The starting design was a 112-residue nanobody modelled against a bacterial CBS domain-containing protein, possibly represented by just one of its domains.

Target sequence: MEIGEIVELVMEREVPTVSEACSLEAVMNTMHSFQHSRLVYVVNEKKELTGTISLDMLVRHILPHKFEPRIHPRRLLGMVTHETARDIMLKKPVTATEDEDVELVLKRMIDANVKEIAILNSKRKVITDLTMLDLLKSLPDL

Starting nanobody: EVQLVESGGGLVQAGGSLRLSCVASGITVEESYLAWYRQPPGNERDWVATIYKDRTKYADSVKGRFTVSRDNAKNTLYLQMNSLEPEDTATYYCWDRFNLIWGQGTLVTVSS

Predicted complex (target, then binder):
Amino acid sequence: MEIGEIVELVMEREVPTVSEACSLEAVMNTMHSFQHSRLVYVVNEKKELTGTISLDMLVRHILPHKFEPRIHPRRLLGMVTHETARDIMLKKPVTATEDEDVELVLKRMIDANVKEIAILNSKRKVITDLTMLDLLKSLPDL
Amino acid sequence: EVQLVESGGGLVQAGGSLRLSCVASGITVEESYLAWYRQPPGNERDWVATIYKDRTKYADSVKGRFTVSRDNAKNTLYLQMNSLEPEDTATYYCWDRFNLIWGQGTLVTVSS
């Protein structure tokens, strides 16, 4: 079974996407708009996938006072508002293509400890996201 | 520059038919992930139909009545709407997922 078969079966949904140049506030707003997603996908000017930002990564970056206890909240906000999605993103996101085997992609996700994955075309444009549950529900033997 | 321009909207009586067009520039519709959305007056934008490669998907509310298609030579996306109902009244938008671009929309009004 190939990933493309799962892509055909899943419900049409928006993929949480931001540009590399967007502010961290815009990243938070995008993440808030997608109730079930813990990832935001980052694209360059050509709309090619270049990174991901998880909620965990965003929290660690916004709340540095756990590691720098003398930062006042107003100063912290000023630091955050100058950074972009490109500045904090994970630059080697785990991805797959439609012609890959579902079981091999599941193993890749497990090994990388990720629960969501972007499915890309040959130009690194995002076709959709898929969850591990989306892949598990497709397996005939359960 | 990527642009999507919708046309073909108008007033039609319930039970009637209408074909919407979305002319694309800066992309090739054959290679694109394209969709129709609609925004009823005073409501949020709802997904209607998607076409990508040889695959099409439809919202449950339009299955069997609407058909999405494209003409690669004219670089145009179509939405054929049959058996129209007053609930189909909305501004219809085309959407390019790969470039994250919306068209300007075309208004469809279905009278009872």

Residues are numbered sequentially along each chain, without an antibody numbering scheme. All structures and effects described here were computed, and none was confirmed by experiment.

The nanobody sat across the target's N-terminal helix, the loop after it and a strand near the C terminus. Its Tyr33, Trp47, Thr50, Lys57 and Arg97 gathered around target Glu12. In CDR2, Lys53 and Arg55 formed salt bridges with target Glu98, while in CDR1, Glu31 paired with target Lys123. In CDR3, Phe98 lay against target Lys125, Val126 and Ile127, and Leu100 against Thr17. Each mutant was made from, and compared with, the best design up to that point, called the baseline.

## R97N

The R97N change in CDR3 increased predicted affinity. Arg97 had formed a salt bridge with target Glu12 and hydrogen bonds to the backbone of Arg13 and Ile127. The shorter, neutral Asn97 bonded to the backbone of Val126 and Ile127 instead.

Elsewhere, binder Tyr33 and Thr50 left target Glu12, Thr50 settled against Met11 and bonded to its backbone, and Tyr52 gained a hydrogen bond to Glu98. Removing the bulky guanidinium group may have permitted a fit that outweighed the lost salt bridge. This mutant became the baseline.

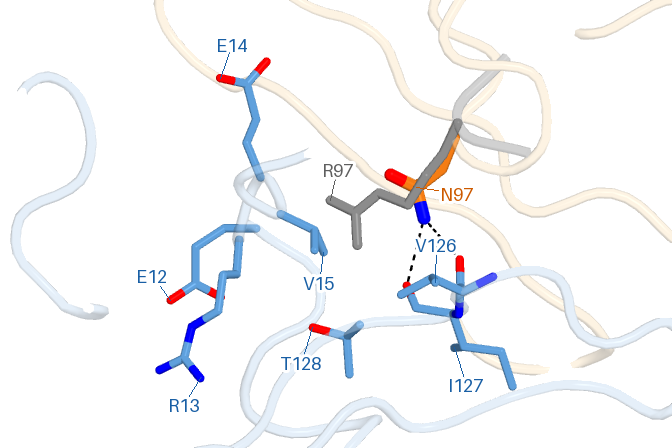
R97N near target Glu12, Arg13, Val126 and Ile127, with the old side chain in gray, the new one in orange and target residues in blue. These views use one predicted model apiece and draw its polar contacts as dashes; the text follows the consensus of the predictions, so the two can differ.

## K53Y

With K53Y in CDR2, predicted affinity was much lower. Lys53 had formed a salt bridge with target Glu98, which an uncharged tyrosine cannot do. The mutant could not be placed reliably on the target, so a need for positive charge here remained an inference.

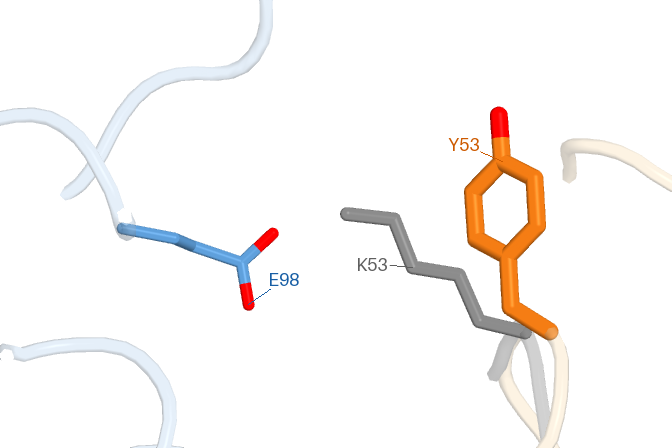
K53Y beside target Glu98, with the mutant overlaid on the baseline pose.

## K57R

The predicted effect of K57R, also in CDR2, was strongly negative. Lys57 had bonded to the backbone of target Leu9, rested against Met11 and paired with Glu12. The arginine mutant yielded no dependable binding geometry. Since the charge was preserved, the site may require lysine's compact amino group and have little room for a broad, flat guanidinium.

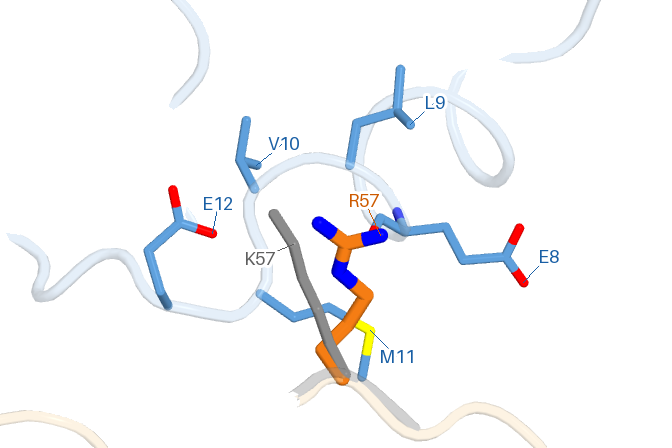
K57R at target Glu8 through Glu12, with the mutant superimposed on the baseline pose.

## R55H

Predicted affinity decreased sharply with R55H in CDR2. Arg55 had spanned several parts of the target, bonding to the backbone of Gly4, lying along Glu8 and Met11, and forming a salt bridge with Glu98. The mutant's placement was uncertain, but histidine, being shorter and mostly neutral, probably could not supply the same reach or charge.

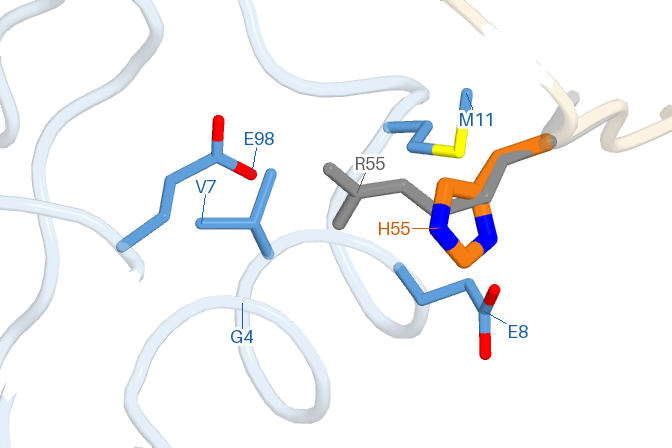
R55H among target Gly4, Glu8, Met11 and Glu98, with the mutant laid over the baseline pose.

## Y33M

Y33M in CDR1 had a positive predicted effect. In the baseline, Tyr33 had bonded to the backbone of target Met11 and touched Ile127. Met33 gave up the hydrogen bond and made nonpolar contact with Met11 and Ile127, while framework Tyr37 lost its packing against target Glu14. A flexible hydrophobic chain plausibly fitted this patch better than a rigid ring. The change was carried forward alongside Asn97.

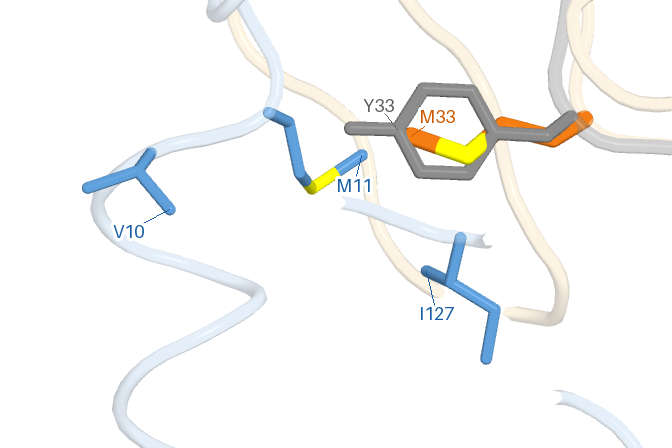
Y33M beside target Val10, Met11 and Ile127.

## L100T

Predicted affinity was far lower for L100T in CDR3. Leu100 had rested on target Thr17, which the smaller, more polar Thr100 only grazed. Binder Tyr52 also lost its hold on target Glu98, and Arg55 its bond to the Gly4 backbone. New salt bridges from binder Glu31 to target Lys123 and from Arg55 to Glu8 did not compensate. Leucine's nonpolar bulk may therefore have helped to seat the whole nanobody.

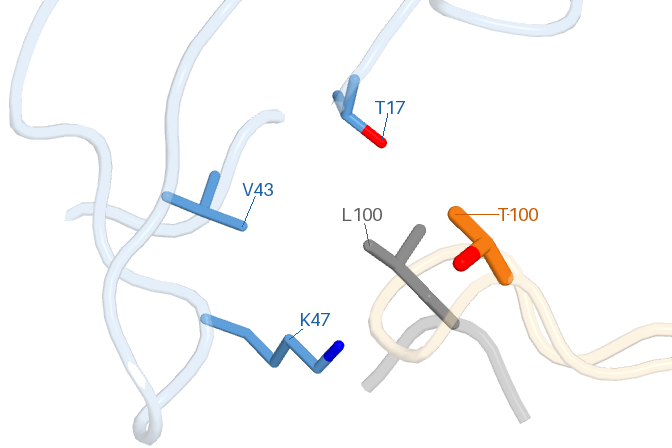
L100T near target Thr17, Val43 and Lys47.

## T56I

T56I in CDR2 left predicted affinity essentially unchanged. Thr56 had only brushed target Met11, and Ile56 made no consistent contact with the target. The added hydrophobic surface apparently found nothing to cover, and the baseline kept threonine.

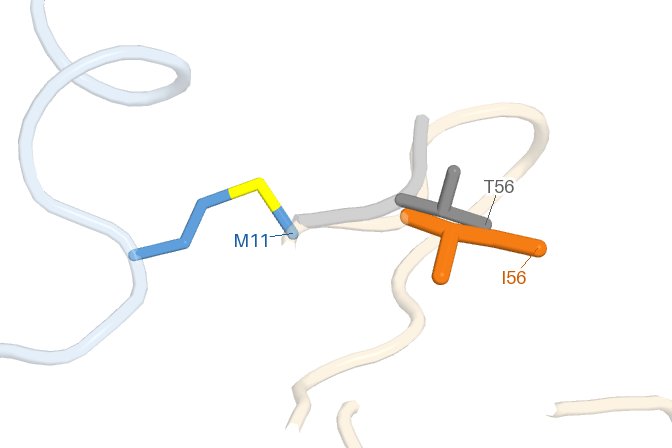
T56I near target Met11.

## T56D

At the same position, T56D decreased predicted affinity. Asp56 remained as marginal to target Met11 as threonine had been, but the neighbouring Arg55 lost its salt bridge with target Glu98. Given that isoleucine was tolerated, the likely problem was a negative charge introduced into a basic loop facing an acidic surface.

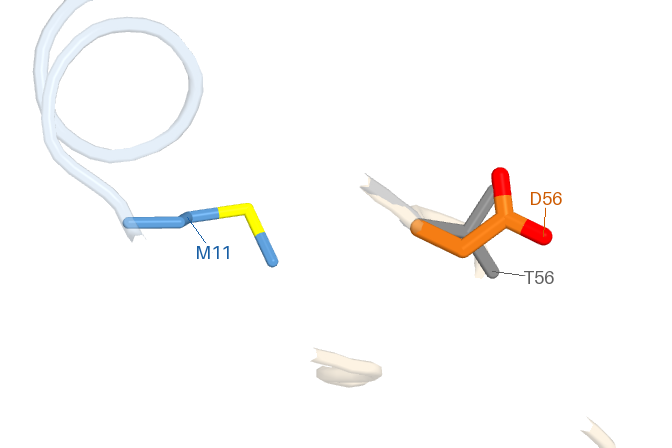
T56D next to target Met11.

## M33F

For M33F in CDR1, the predicted effect was negative. Phe33 touched target Met11 and Ile127 just as Met33 had, so the contacts alone did not explain the difference. Methionine had now outperformed both tyrosine and phenylalanine, suggesting that shape or flexibility mattered beyond hydrophobicity.

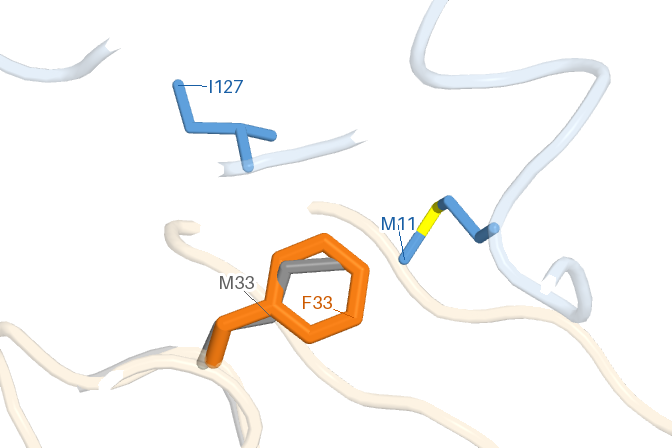
M33F against target Met11 and Ile127.

## N97Y

Predicted affinity was lower with N97Y in CDR3. The bonds from Asn97 to the backbone of target Val126 and Ile127 gave way to a bond from Tyr97 to the backbone of Met11. Binder Tyr37 regained contact with target Glu14, but Tyr52 left Ile127, and Phe98 left Asn121 and Val126. The large ring appeared to loosen the grip on the target's C-terminal strand and the loop preceding it.

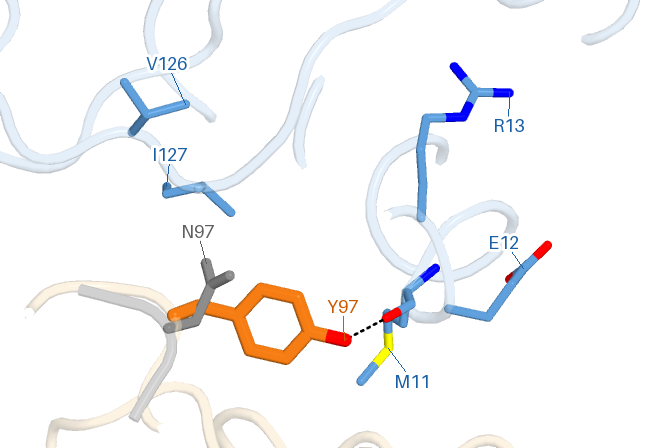
N97Y between target Met11 to Arg13 and Val126 and Ile127.

## N97K

N97K gave higher predicted affinity. Lys97 kept a hydrogen bond to the backbone of target Ile127 and exchanged the one to Val126 for one to Arg13, linking separate segments of the target. Its amino group is well suited to backbone carbonyl oxygens.

The original arginine had reached the same residues yet fared worse than asparagine, so neither these bonds nor positive charge fully explained the gain. Lysine's slimmer tip may have fitted the space more easily. The mutant carrying Met33 and Lys97 became the baseline.

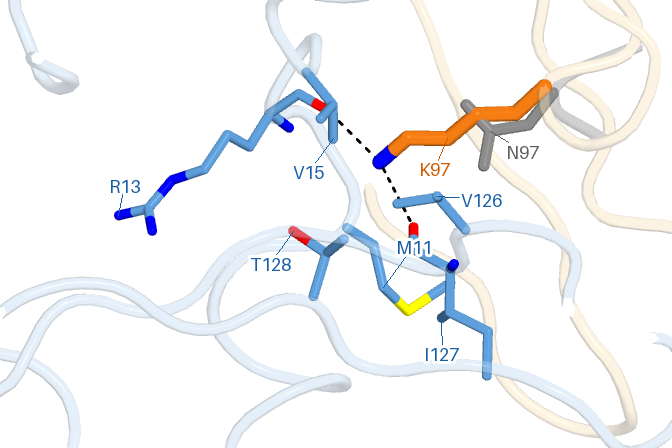
N97K near target Arg13, Val15, Val126 and Ile127.

## N99D

The predicted effect of N99D in CDR3 was neutral. A hydrogen bond from Asn99 to target Lys125 became a salt bridge from Asp99. The attraction may have been offset by the cost of stripping water from charged groups. Asn99 was retained.

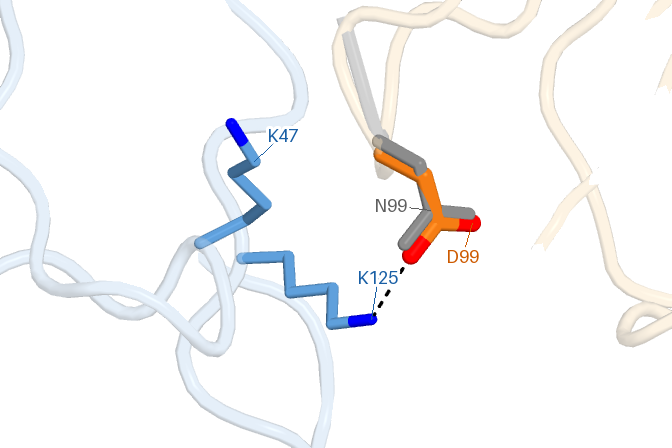
N99D near target Lys47 and Lys125.

## Y52N

Y52N in CDR2 caused a large decrease in predicted affinity. Tyr52 had hydrogen-bonded to target Glu98 while lying against both that residue and Ile127. No trustworthy arrangement emerged for the mutant. Asparagine can form hydrogen bonds, but it presumably lacked the length and ring surface needed to bridge these residues.

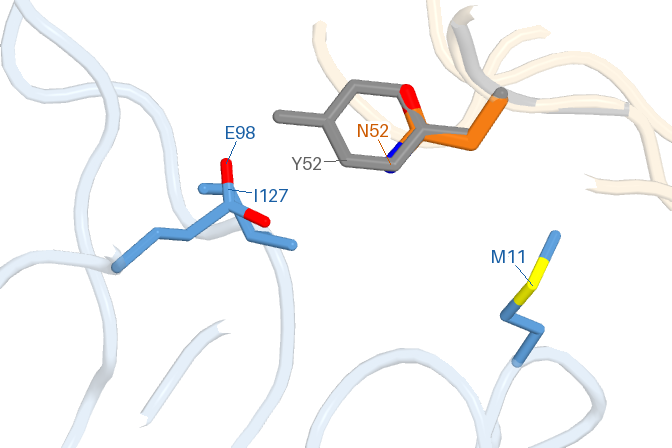
Y52N near target Met11, Glu98 and Ile127, with the mutant overlaid on the baseline pose.

## K57W

For K57W in CDR2, the predicted effect was strongly negative. Trp57 bonded to target Glu8 and lay against Glu8 and Met11, abandoning lysine's salt bridge with Glu12 and its bond to the Leu9 backbone. Binder Tyr52 and Lys53 both let go of target Glu98.

New contacts from binder Met33 to target Ile127, Tyr52 to Asn121 and Arg55 to Glu8 did not make up the loss. Together with K57R, this suggested that the site called for a side chain both slender and positively charged.

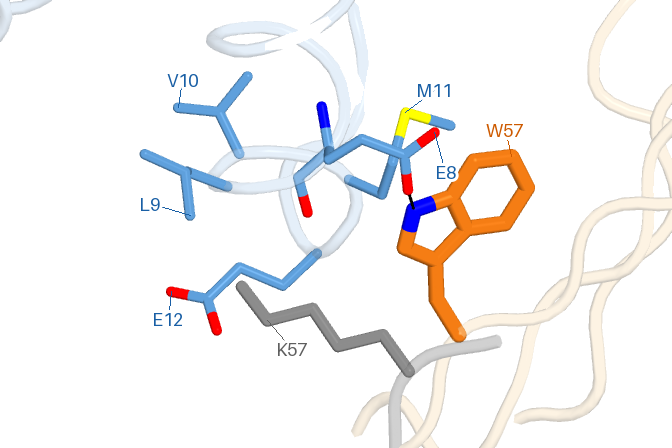
K57W along target Glu8 through Glu12.

## W95Y

Predicted affinity was about the same after W95Y in CDR3. Neither aromatic residue engaged the target persistently, which probably explained the tolerance. Binder Met33 picked up contact with target Ile127 without evident benefit, and Trp95 was kept.

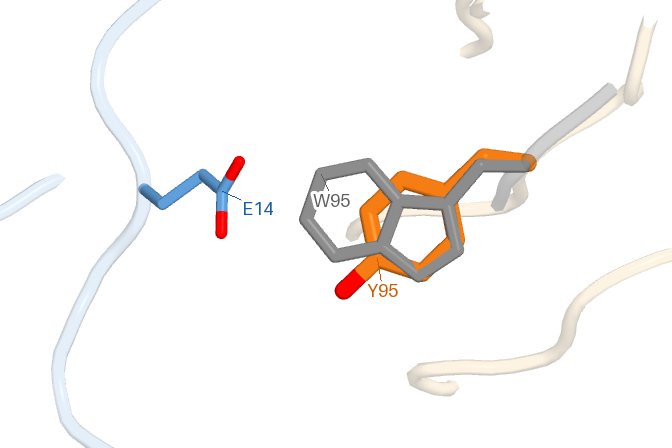
W95Y in the vicinity of target Glu14.

## I51F

I51F in CDR2 made no appreciable difference to predicted affinity. Both side chains only skimmed target Met11. Binder Arg55 lost its contacts with target Gly4, Met11 and Glu98 and formed a salt bridge with Glu8, perhaps a comparable alternative for this long side chain. The change was not carried forward.

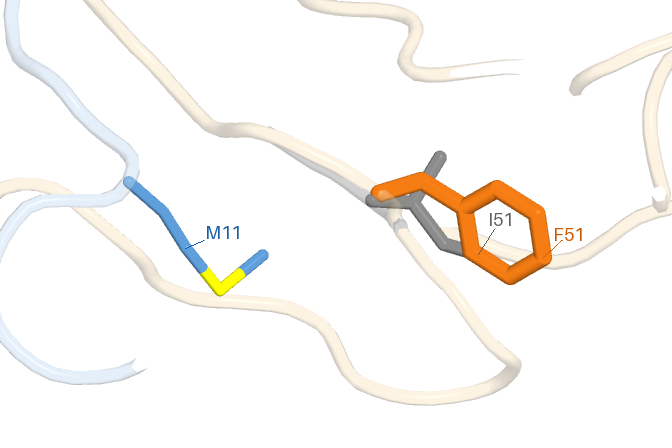
I51F near target Met11.

## Final design

The best design overall was Y33M/R97K relative to the starting nanobody. Its predicted affinity was much higher than at the start, and its interface was modelled with confidence.

Final nanobody: EVQLVESGGGLVQAGGSLRLSCVASGITVEESMLAWYRQPPGNERDWVATIYKDRTKYADSVKGRFTVSRDNAKNTLYLQMNSLEPEDTATYYCWDKFNLIWGQGTLVTVSS

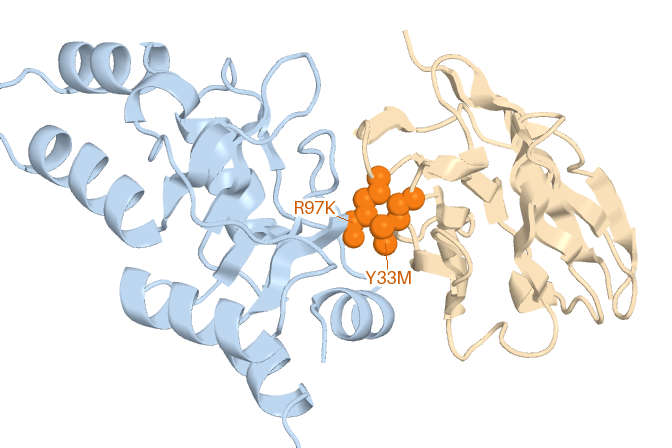
The whole final complex, with the target in pale blue, the nanobody in pale orange and the changed side chains, Met33 and Lys97, as orange spheres.

## What the predictions favored

The predictions favored a basic CDR2 facing the target's glutamates, with Lys53 and Arg55 at Glu98 and a slender Lys57 at Glu12 and the Leu9 backbone. Binder Tyr52 supplied a ring and hydroxyl spanning target Glu98 and Ile127. Flexible, nonpolar Met33 suited target Met11, Leu100 covered Thr17, and Lys97 was preferred for bonding to the backbone of Arg13 and Ile127. Binder Phe98 on target Lys125 to Ile127, Thr50 on Met11, Trp47 on Glu12 and Tyr37 on Glu14 also lined the final interface but were never varied.

The changes to avoid, by these predictions, were aromatic rings at binder positions 33 and 97, loss of positive charge at 53 or 55, bulkier residues at 57, an acid at 56, and smaller polar residues at 52 or 100. Positions 51, 95 and 99 tolerated the changes tried but gained nothing from them.